Target: Sulfotransferase family protein (the sequence may be one domain of it)
Target sequence: MLVFWTKKLVFLSVPKTGTTSIEEVLSPHADMVISHPPELKHAPLYRYNRFFRPMFERACKTDDMETMAVMREPVSWLASWYRYRRRDDLHGLPNSTADVTFEDFVQEYMKGEQKASFANVGSQARFLEPRKNGLKVDHLFRYEDQPKLLNFLETRLDLKIDLPRRNSSPDMPLSLSPDTRTKLLRKCADEFELYESLT
Starting nanobody, with residues numbered sequentially from the first one shown: QVQLQESGGGLVQPGGSLRLSCAASGSIERINLMGWYRQAPGKQRELVAAIFRAGKAYYADSVKGRFTISRDNAKNTVYLQMNSLKPEDTAVYYCTAKVRGEEDEYWGQGTQVTVSS

Backbone model:
Amino acid sequence: MLVFWTKKLVFLSVPKTGTTSIEEVLSPHADMVISHPPELKHAPLYRYNRFFRPMFERACKTDDMETMAVMREPVSWLASWYRYRRRDDLHGLPNSTADVTFEDFVQEYMKGEQKASFANVGSQARFLEPRKNGLKVDHLFRYEDQPKLLNFLETRLDLKIDLPRRNSSPDMPLSLSPDTRTKLLRKCADEFELYESLT
Amino acid sequence: QVQLQESGGGLVQPGGSLRLSCAASGSIERINLMGWYRQAPGKQRELVAAIFRAGKAYYADSVKGRFTISRDNAKNTVYLQMNSLKPEDTAVYYCTAKVRGEEDEYWGQGTQVTVSS
């Protein structure tokens, strides 16, 4: 989570949305940076609204803080979790995806409460759900629309954002069978709806 | 509590066309996805097409270019225009609706489509 107090903006860090390099460039300009524990670094909208927003209102007399987040295409987001959980330090642990295919990972993810821990990665739609207080995220962007995201940040924060180009290993292509893709569309309709609403 | 009423099924010759309709009633304000499934005798139900309230549509590969799903949000009605029908399209066609925040979808009673010479 990054807080830009003078610009009245909170950057909510949805896991695995590919924003790490943007957040690294922005962190020196933030008034507050929460990097640990993971439950606060990646605080969902409802946790922000429950704990952080009241703290700012009560302690600092400020009720005009706006929230932003980045959302990734749902299949690509699941692929990012799948690749992340293949890392060597998870080998032999319950959270590792090293011994399953991407197809198997997505099928397990769709099991709801009965899913194995390697597929228990949450959801972008749940991260962004306002719950009982009804306050939605104010600015939501597609990861895939980098120009729109960067233009908003540069304009709102009055900054130039020059992202370092880093050579990384190409991501191996991941695909789903037609049947798995259609099941995912049905099971995760709320997340697909939210993503499609972002132009 | 969503109720779905299908219409427009029937018997048609190969190469013919049919238009299915499905009207939603009840608690319809939170419906985010509507669509059509089909089930041939002895086979599992399969998705045919689905459409979001904003108009984004998805199709099974077997019907792409032949079938068109559309939605009238004012009437809460979804349509399936089925062109160039084949004997393999013979099935019971079910209308479905997903309500935002609910895990399970709502199903219509189904309408029979038979493609036969």
């Amino acid at each position: 989570m990054l807080v830009f107090w003078t610009k009245k903006l909170v950057f909510l860090s949805v896991p695995k949305t590919g924003t790490t390099s943007i957040e690294e460039v922005l962190s020196p300009h933030a008034d507050m940076v929460i990097s640990h524990p993971p439950e606060l670094k990646h605080a969902p909208l409802y946790r922000y609204n429950r704990f952080f927003r009241p703290m700012f209102e009560r302690a600092c007399k400020t009720d005009d803080m706006e929230t932003m987040a980045v959302m990734r295409e749902p299949v690509s987001w699941l692929a990012s979790w799948y690749r992340y959980r293949r890392r060597d330090d998870l080998h032999g642990l319950p959270n590792s995806t090293a011994d399953v295919t991407f197809e198997d990972f997505v099928q397990e993810y769709m099991k709801g409460e009965q899913k194995a821990s390697f597929a228990n990665v949450g959801s972008q739609a749940r991260f962004l759900e306002p719950r009982k207080n009804g306050l939605k995220v104010d600015h939501l962007f597609r990861y895939e629309d980098q120009p729109k995201l960067l233009n908003f940040l540069e304009t709102r924060l009055d900054l130039k954002i020059d992202l370092p180009r880093r050579n990384s290993s190409p991501d191996m292509p991941l695909s789903l069978s037609p049947d798995t893709r259609t099941k995912l569309l049905r099971k995760c309709a709320d997340e697909f709806e939210l993503y499609e609403s972002l132009t | 509590q969503v109720q779905l009423q299908e219409s427009g099924g029937g018997l048609v010759q190969p190469g013919g066309s049919l238009r299915l309709s499905c009207a939603a009633s009840g608690s319809i304000e939170r419906i985010n996805l509507m669509g059509w499934y089909r089930q041939a005798p002895g086979k599992q139900r399969e998705l045919v097409a689905a459409i979001f309230r904003a108009g984004k549509a998805y199709y099974a590969d077997s019907v792409k270019g032949r079938f068109t799903i559309s939605r009238d949000n004012a009437k809460n009605t979804v349509y399936l225009q089925m062109n160039s029908l084949k004997p393999e399209d013979t099935a019971v066609y079910y209308c479905t609706a997903k309500v935002r925040g609910e895990e399970d979808e709502y199903w219509g009673q189904g309408t029979q489509v038979t493609v036969s010479s």

Every structure and every verdict on binding below comes from computation, not from an experiment.

## Trial 1: Y58→L / R100→F

In the starting design, binder Y58 (CDR2) packs on the target's L185, and binder R100 (CDR3) forms a salt bridge with the target's E193. One mutation swaps an aromatic ring for a smaller aliphatic chain; the other swaps a positive charge for a ring. Does the mutant beat the starting design?

Result: The mutant is computed to be unfavorable, so the starting design remains the running best. The model settles on no reliable placement for it, so the new contacts are unknown. A likely contributor is the lost charge opposite E193, though the two mutations are not separated.

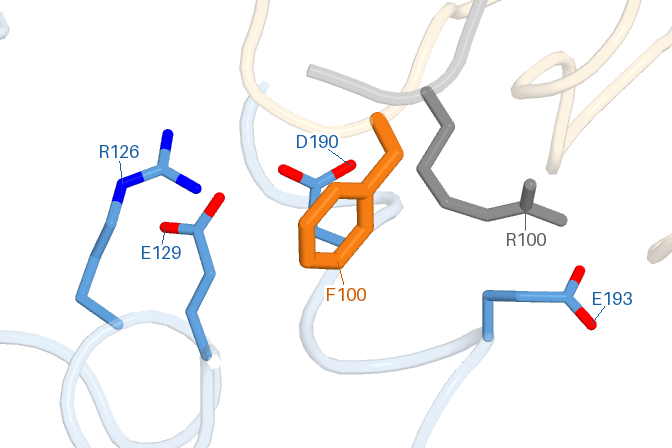
Close-up of R100→F, with the old side chain in gray, the new one in orange and the target's R126, E129, D190 and E193 in blue. Only one of the repeated predictions is pictured each time, with dashes for its possible hydrogen bonds; the description keeps to bonds found in a majority of the models.

## Trial 2: N32→H / L33→P / K56→L

Binder N32 (CDR1) H-bonds to the target's D190 and E193 and packs on E193. Its neighbor L33 packs on A189, and K56 (CDR2) packs on E196. What happens when all three change?

Result: The complex is predicted to be strongly destabilized, and the running best stays. No trustworthy pose emerges to show what the new residues touch. Proline restricts the backbone, which may disturb CDR1, but the other two mutations could matter as well.

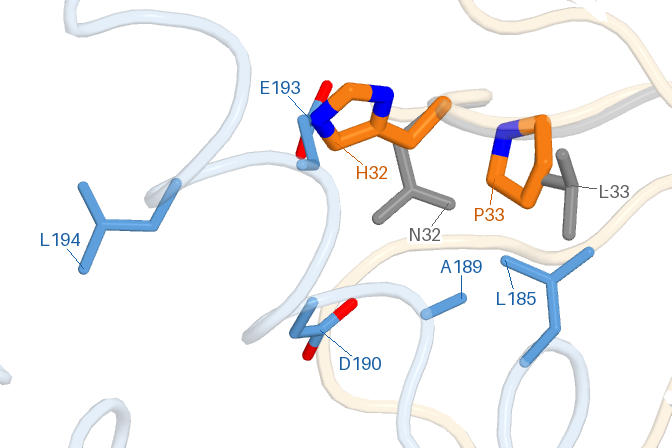
Close-up of N32→H and L33→P, laid onto the earlier design's pose, with the target's L185, A189, D190, E193 and L194.

## Trial 3: N32→A / R100→H / E105→Q

N32 holds its H-bonds to D190 and E193, and R100 its salt bridge with E193. Binder E105 (CDR3) packs on the target's R186 and pairs with it in a salt bridge. Can smaller or less charged side chains do these jobs?

Result: Predicted affinity falls, and the running best is unchanged. The modelled interface is too uncertain to read contact by contact. One plausible factor is E105→Q: glutamine is similar in size to glutamate but neutral, so it cannot form the salt bridge with R186.

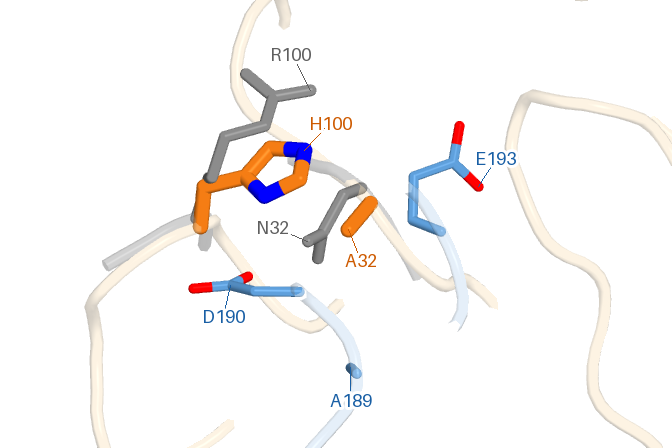
Close-up of N32→A and R100→H, with the target's A189, D190 and E193.

## Trial 4: F52→Y / R100→K / G101→P

Binder F52 (CDR2) packs on the target's L185, A189, F192 and E193. R100 pairs with E193, and G101 (CDR3) makes a backbone H-bond to D190. The mutations add a hydroxyl at 52, keep the positive charge at 100 and put proline at 101. Better or worse?

Result: The modelled interaction gets much weaker, so this mutant is not carried forward. Its binding pose cannot be trusted. Keeping a positive charge at 100 is not enough to save this combination; the rigid proline, placed where the backbone makes an H-bond, is one possible reason.

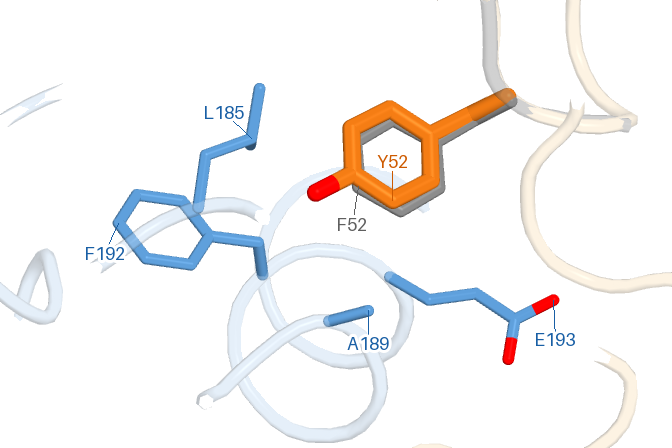
Close-up of F52→Y, laid onto the earlier design's pose, with the target's L185, A189, F192 and E193.

## Trial 5: F52→L / R100→G / G101→N

The same three positions change again, from the same contacts. This time F52 loses its ring but stays hydrophobic, R100 loses its whole side chain, and G101 gains a polar one. Does the interface survive?

Result: The mutant is predicted to stabilize the complex by a large margin and becomes the running best. L52 packs on F192, E193 and E196, while N101 keeps the backbone H-bond to D190. G100 makes only marginal contact with D190, and the salt bridge to E193 is gone. Binder R53 and A54 gain backbone H-bonds to E193, L33 now also reaches L185, and two H-bonds are lost: N32 to E193 and Y37 to R186. The new backbone H-bonds may outweigh the losses, but no single mutation can claim the gain.

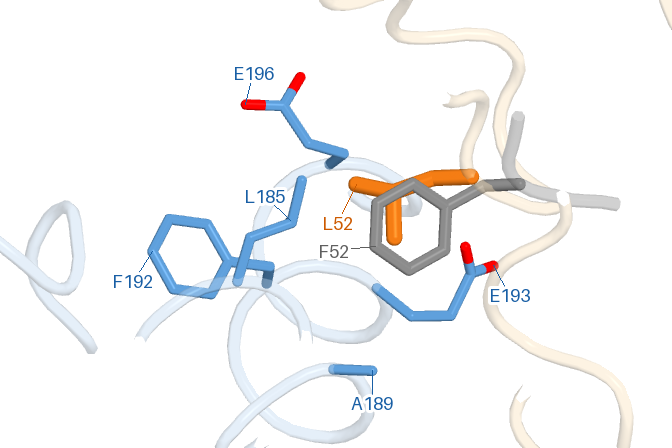
Close-up of F52→L, with the target's L185, A189, F192, E193 and E196.

## Trial 6: L33→V / K98→R / E105→Y

In the running best, L33 packs on L185, R186 and A189. Binder K98 (CDR3) H-bonds to the backbone of R186, and E105 packs on R186 and forms a salt bridge with it. Does this set of replacements help?

Result: It is computed to be highly unfavorable, and the running best stays. The model offers no dependable view of the new contacts. Tyrosine at 105 has no negative charge to pair with R186, which may be part of the cause.

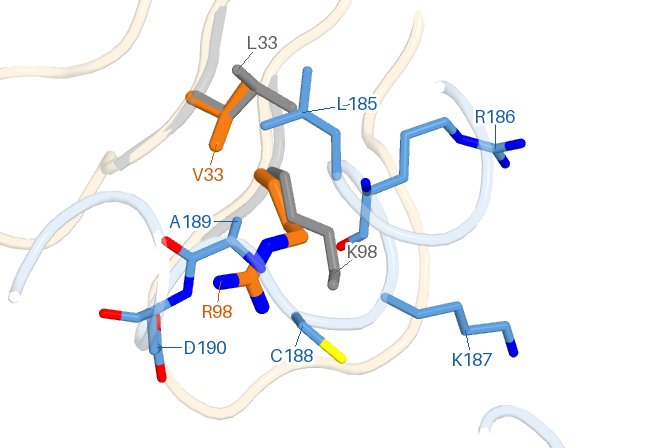
Close-up of K98→R and L33→V, laid onto the earlier design's pose, with the target's L185, R186, K187, C188, A189 and D190.

## Trial 7: L52→V / N101→L / E103→Y

L52 packs on F192, E193 and E196, and N101 makes its backbone H-bond to D190. Binder E103 (CDR3) forms a salt bridge with the target's K187. How does the mutant compare with the running best?

Result: Predicted affinity falls steeply, and nothing is carried forward. Where the new side chains would sit remains unclear. E103→Y removes the negative charge facing K187, a reasonable suspect among three.

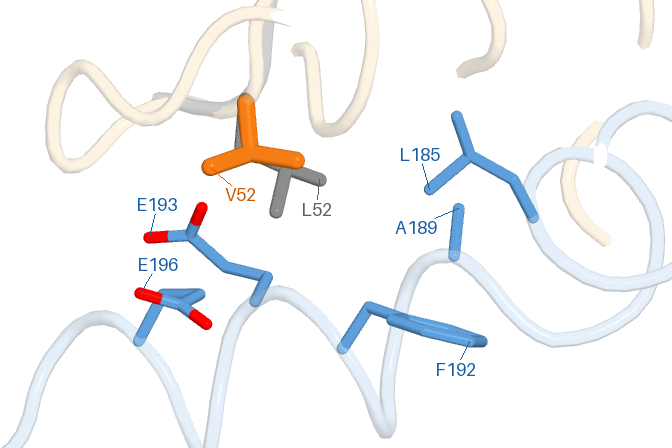
Close-up of L52→V, laid onto the earlier design's pose, with the target's L185, A189, F192, E193 and E196.

## Trial 8: A54→F / Y58→F / G100→F

Binder A54 (CDR2) makes a backbone H-bond to E193 and packs on E196 and S197. Y58 packs on L185, and G100 makes only slight contact with D190. Do three phenylalanines improve the fit?

Result: The complex is predicted to be greatly destabilized, leaving the running best in place. Its pose is too doubtful to assign contacts. Phenylalanine is far bulkier than alanine, so crowding at 54 is one possible explanation.

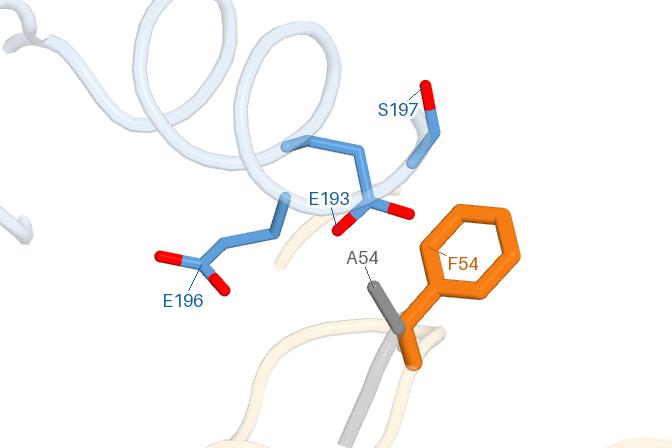
Close-up of A54→F, with the target's E193, E196 and S197.

## Trial 9: A54→R / K56→G

A54 again starts from its backbone H-bond to E193 and its packing on E196 and S197; K56 packs on E196. Arginine would bring a positive charge near the target's glutamates, while glycine would remove one. Is that a good trade?

Result: The modelled interaction becomes far weaker, and the running best holds. No settled interface is predicted. Arginine's charge might seem suited to this acidic patch, but it is also much larger than alanine, and K56→G deletes a contacting side chain. The two effects cannot be told apart.

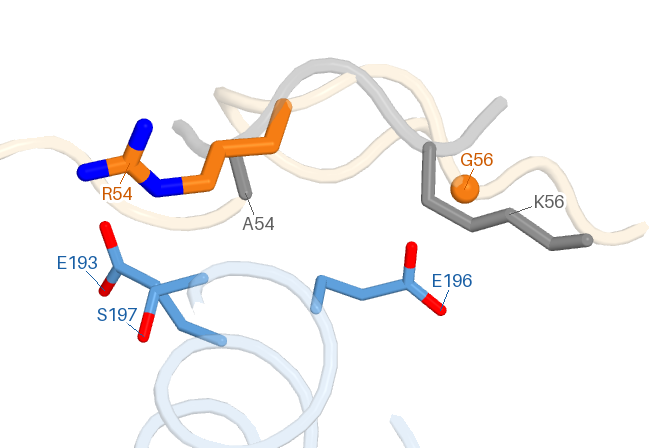
Close-up of A54→R and K56→G, with the target's E193, E196 and S197.

## Trial 10: N32→L / K98→R / E105→R

N32 H-bonds to D190 and packs on E193, K98 H-bonds to the backbone of R186, and E105 packs on R186 and pairs with its charge. What does the mutant do to binding?

Result: It is computed to be very unfavorable, so the running best is kept. The prediction gives no firm contacts. E105→R replaces an attractive charge pair with two positive charges, which likely repel each other.

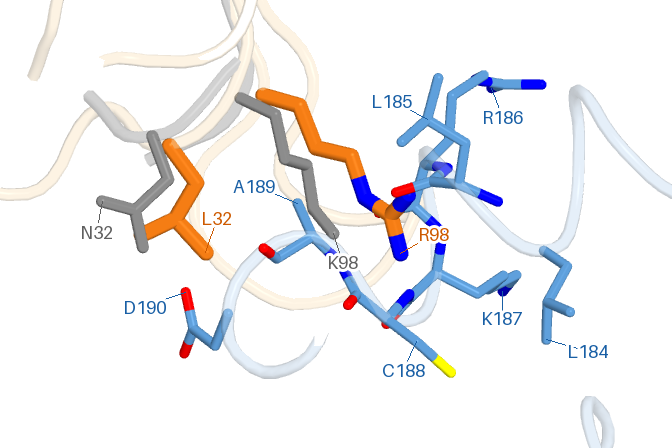
Close-up of N32→L and K98→R, laid onto the earlier design's pose, with the target's L184, L185, R186, K187, C188, A189 and D190.

## Trial 11: R53→K / G100→F

R53 (CDR2) makes a backbone H-bond to E193 and packs on it, and G100 has only its slight contact with D190. One mutation preserves charge; the other adds a large ring. Does the mutant overtake the running best?

Result: Yes: predicted affinity rises, and this is the new running best. K53 repeats the contacts of R53, while F100 packs on D190. Y37 regains its H-bond to R186, N101 H-bonds to the target's R126, and K98 trades its H-bond to the R186 backbone for packing on A189. The added side chain at 100 may help by filling space that glycine leaves empty.

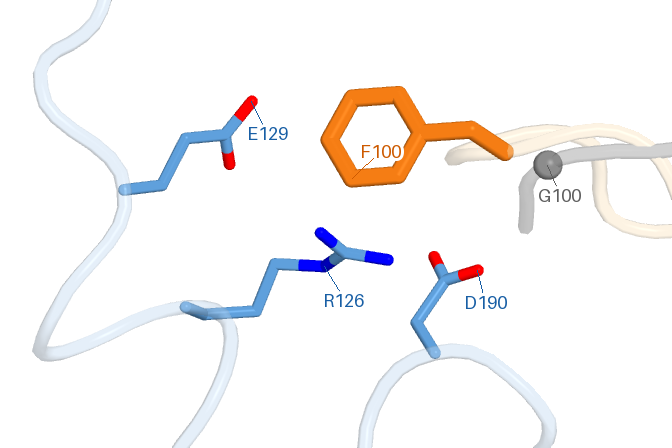
Close-up of G100→F, with the target's R126, E129 and D190.

## Trial 12: N32→S / L52→S / A54→L

N32 H-bonds to D190 and packs on A189 and E193. L52 packs on F192, E193 and E196, and A54 combines its backbone H-bond to E193 with packing on E196 and S197. Can this rearrangement of size and polarity work?

Result: The complex is predicted to be badly destabilized, and the running best stays. Again the modelled pose is unreliable. Serine at 52 is small and polar, so it probably packs less well than leucine against F192.

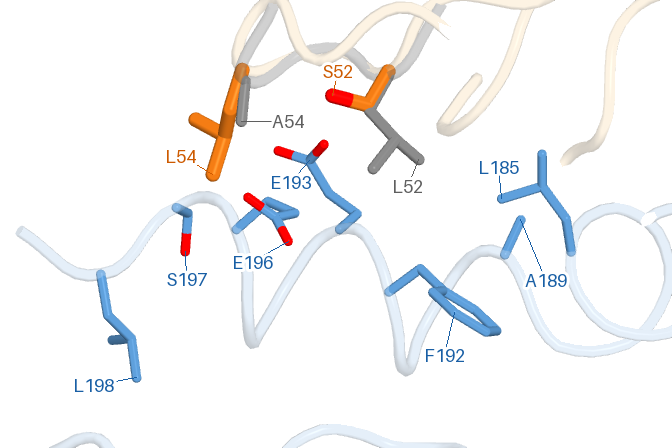
Close-up of A54→L and L52→S, laid onto the earlier design's pose, with the target's L185, A189, F192, E193, E196, S197 and L198.

## Trial 13: R30→S / K53→R / F100→R

Binder R30 (CDR1) has no steady contact with the target. K53 makes a backbone H-bond to E193 and packs on it, and F100 packs on D190. The mutations at 53 and 100 bring back arginine. Is that a step forward or back?

Result: The mutant is computed to be favorable and becomes the running best. R53 keeps the contacts of K53, S30 still touches nothing steadily, and R100 forms a salt bridge with the target's E129 rather than E193. N101 loses its H-bond to R126. The new charge pair is a likely contributor, though the mutations are not tested separately.

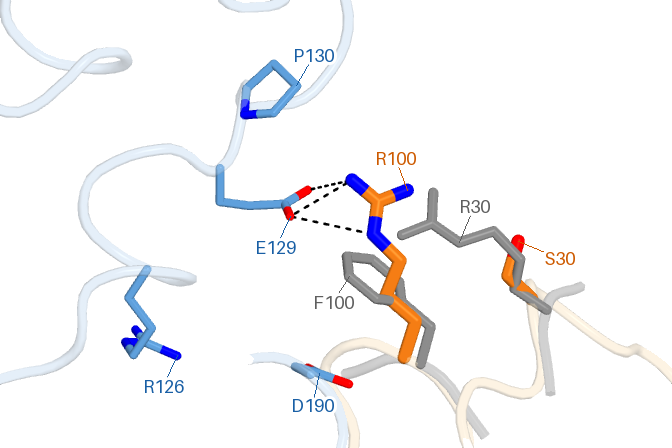
Close-up of F100→R and R30→S, with the target's R126, E129, P130 and D190.

## Trial 14: N32→K / R53→L / R100→Y

N32 H-bonds to D190 and packs on E193, R53 makes its backbone H-bond to E193 and packs there, and R100 holds the salt bridge with E129. Does moving the positive charge to position 32 pay off?

Result: Predicted affinity drops sharply, and the mutant is set aside. Its contacts cannot be resolved with confidence. Tyrosine at 100 cannot replace the salt bridge with E129, which may account for some of the loss.

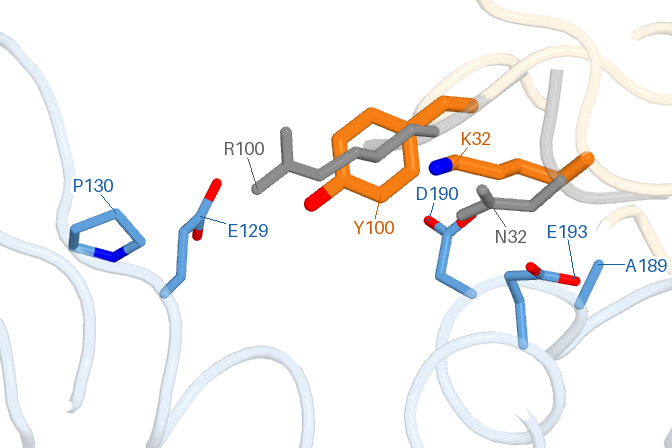
Close-up of R100→Y and N32→K, with the target's E129, P130, A189, D190 and E193.

## Trial 15: L33→I / E105→G

L33 packs on L185 and A189. E105 packs on R186 and forms salt bridges with both R186 and K187. One mutation changes only the side chain's shape; the other removes a side chain. What is the net effect?

Result: The modelled interaction is much weaker, and the running best stays. I33 keeps both contacts of L33, but G105 has no steady contact. K98 shifts its packing from A189 to R186, R53 stops packing on E193, and R100 loses its salt bridge with E129. Losing the negative charge at 105 is the likeliest reason, although isoleucine is not cleared.

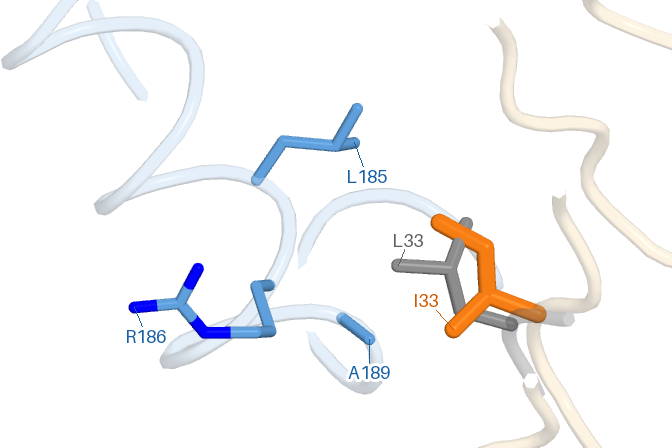
Close-up of L33→I, with the target's L185, R186 and A189.

## Trial 16: N32→L / R100→N / N101→Y

N32 H-bonds to D190 and packs on E193, and R100 pairs with E129. N101 H-bonds to E129, packs on it, and makes a backbone H-bond to D190. Can added bulk make up for lost polar contacts?

Result: The complex is predicted to be strongly destabilized, so the running best is unchanged. L32 packs on A189, D190 and E193, and Y101 packs on R126 and D190, but N100 has no steady contact. R53 gains a salt bridge with E193, while K56 loses one with E196 and L33 stops packing on A189. The extra packing apparently does not repay the lost polar and charged contacts.

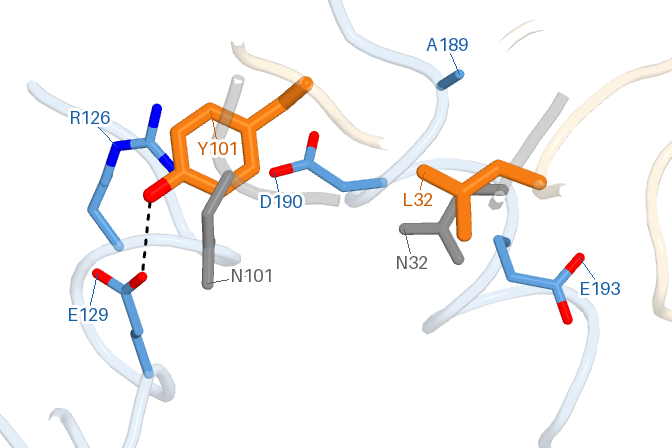
Close-up of N32→L and N101→Y, with the target's R126, E129, A189, D190 and E193.

## The best design

The best design overall is the mutant from Trial 13, predicted to be far better than the start. Since 53 and 100 return to arginine, its net mutations are R30→S / F52→L / G101→N.

Final sequence: QVQLQESGGGLVQPGGSLRLSCAASGSIESINLMGWYRQAPGKQRELVAAILRAGKAYYADSVKGRFTISRDNAKNTVYLQMNSLKPEDTAVYYCTAKVRNEEDEYWGQGTQVTVSS

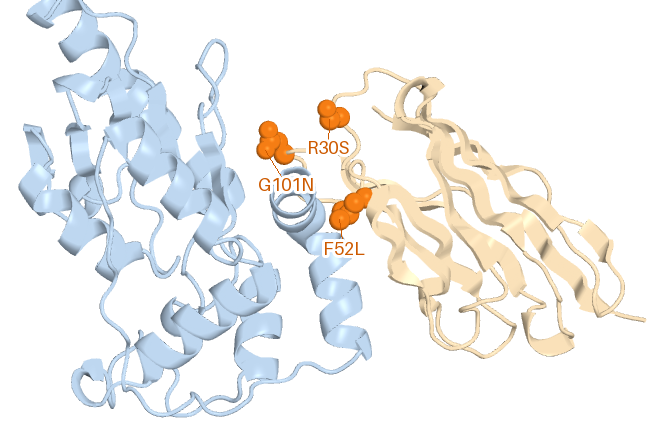
The whole final complex, with the target in pale blue, the binder in pale orange and the side chains that differ from the start as orange spheres.

## What this target wants from a binder

The target presents a helix with a basic stretch (R186, K187) beside an acidic one (D190, E193, E196), with E129 in a nearby loop. The predictions favor a binder that matches each charge with its opposite.

At 105, they favor glutamate facing R186 and K187: glutamine, tyrosine, arginine and glycine all appear in losing mutants. At 100, arginine facing E129 does best in the final setting, but phenylalanine both wins and loses, so its company matters. At 53, arginine and lysine both serve, partly because the backbone makes the H-bond; leucine appears only in a loss.

Position 52 favors leucine, a mid-sized hydrophobic residue, over the valine, serine and tyrosine tried. Position 33 also favors leucine, and 54 favors small alanine over bulkier replacements. Asparagine suits 32, where every replacement tried loses, and 101, where proline, leucine and tyrosine do. K56, Y58 and K98 are also best left alone on this evidence.

The predictions advise against reversing or deleting charges opposite the basic stretch, crowding position 54, and placing proline in the contacting loops. Nearly all of these lessons come from mutations made together, so they are leads to test one at a time.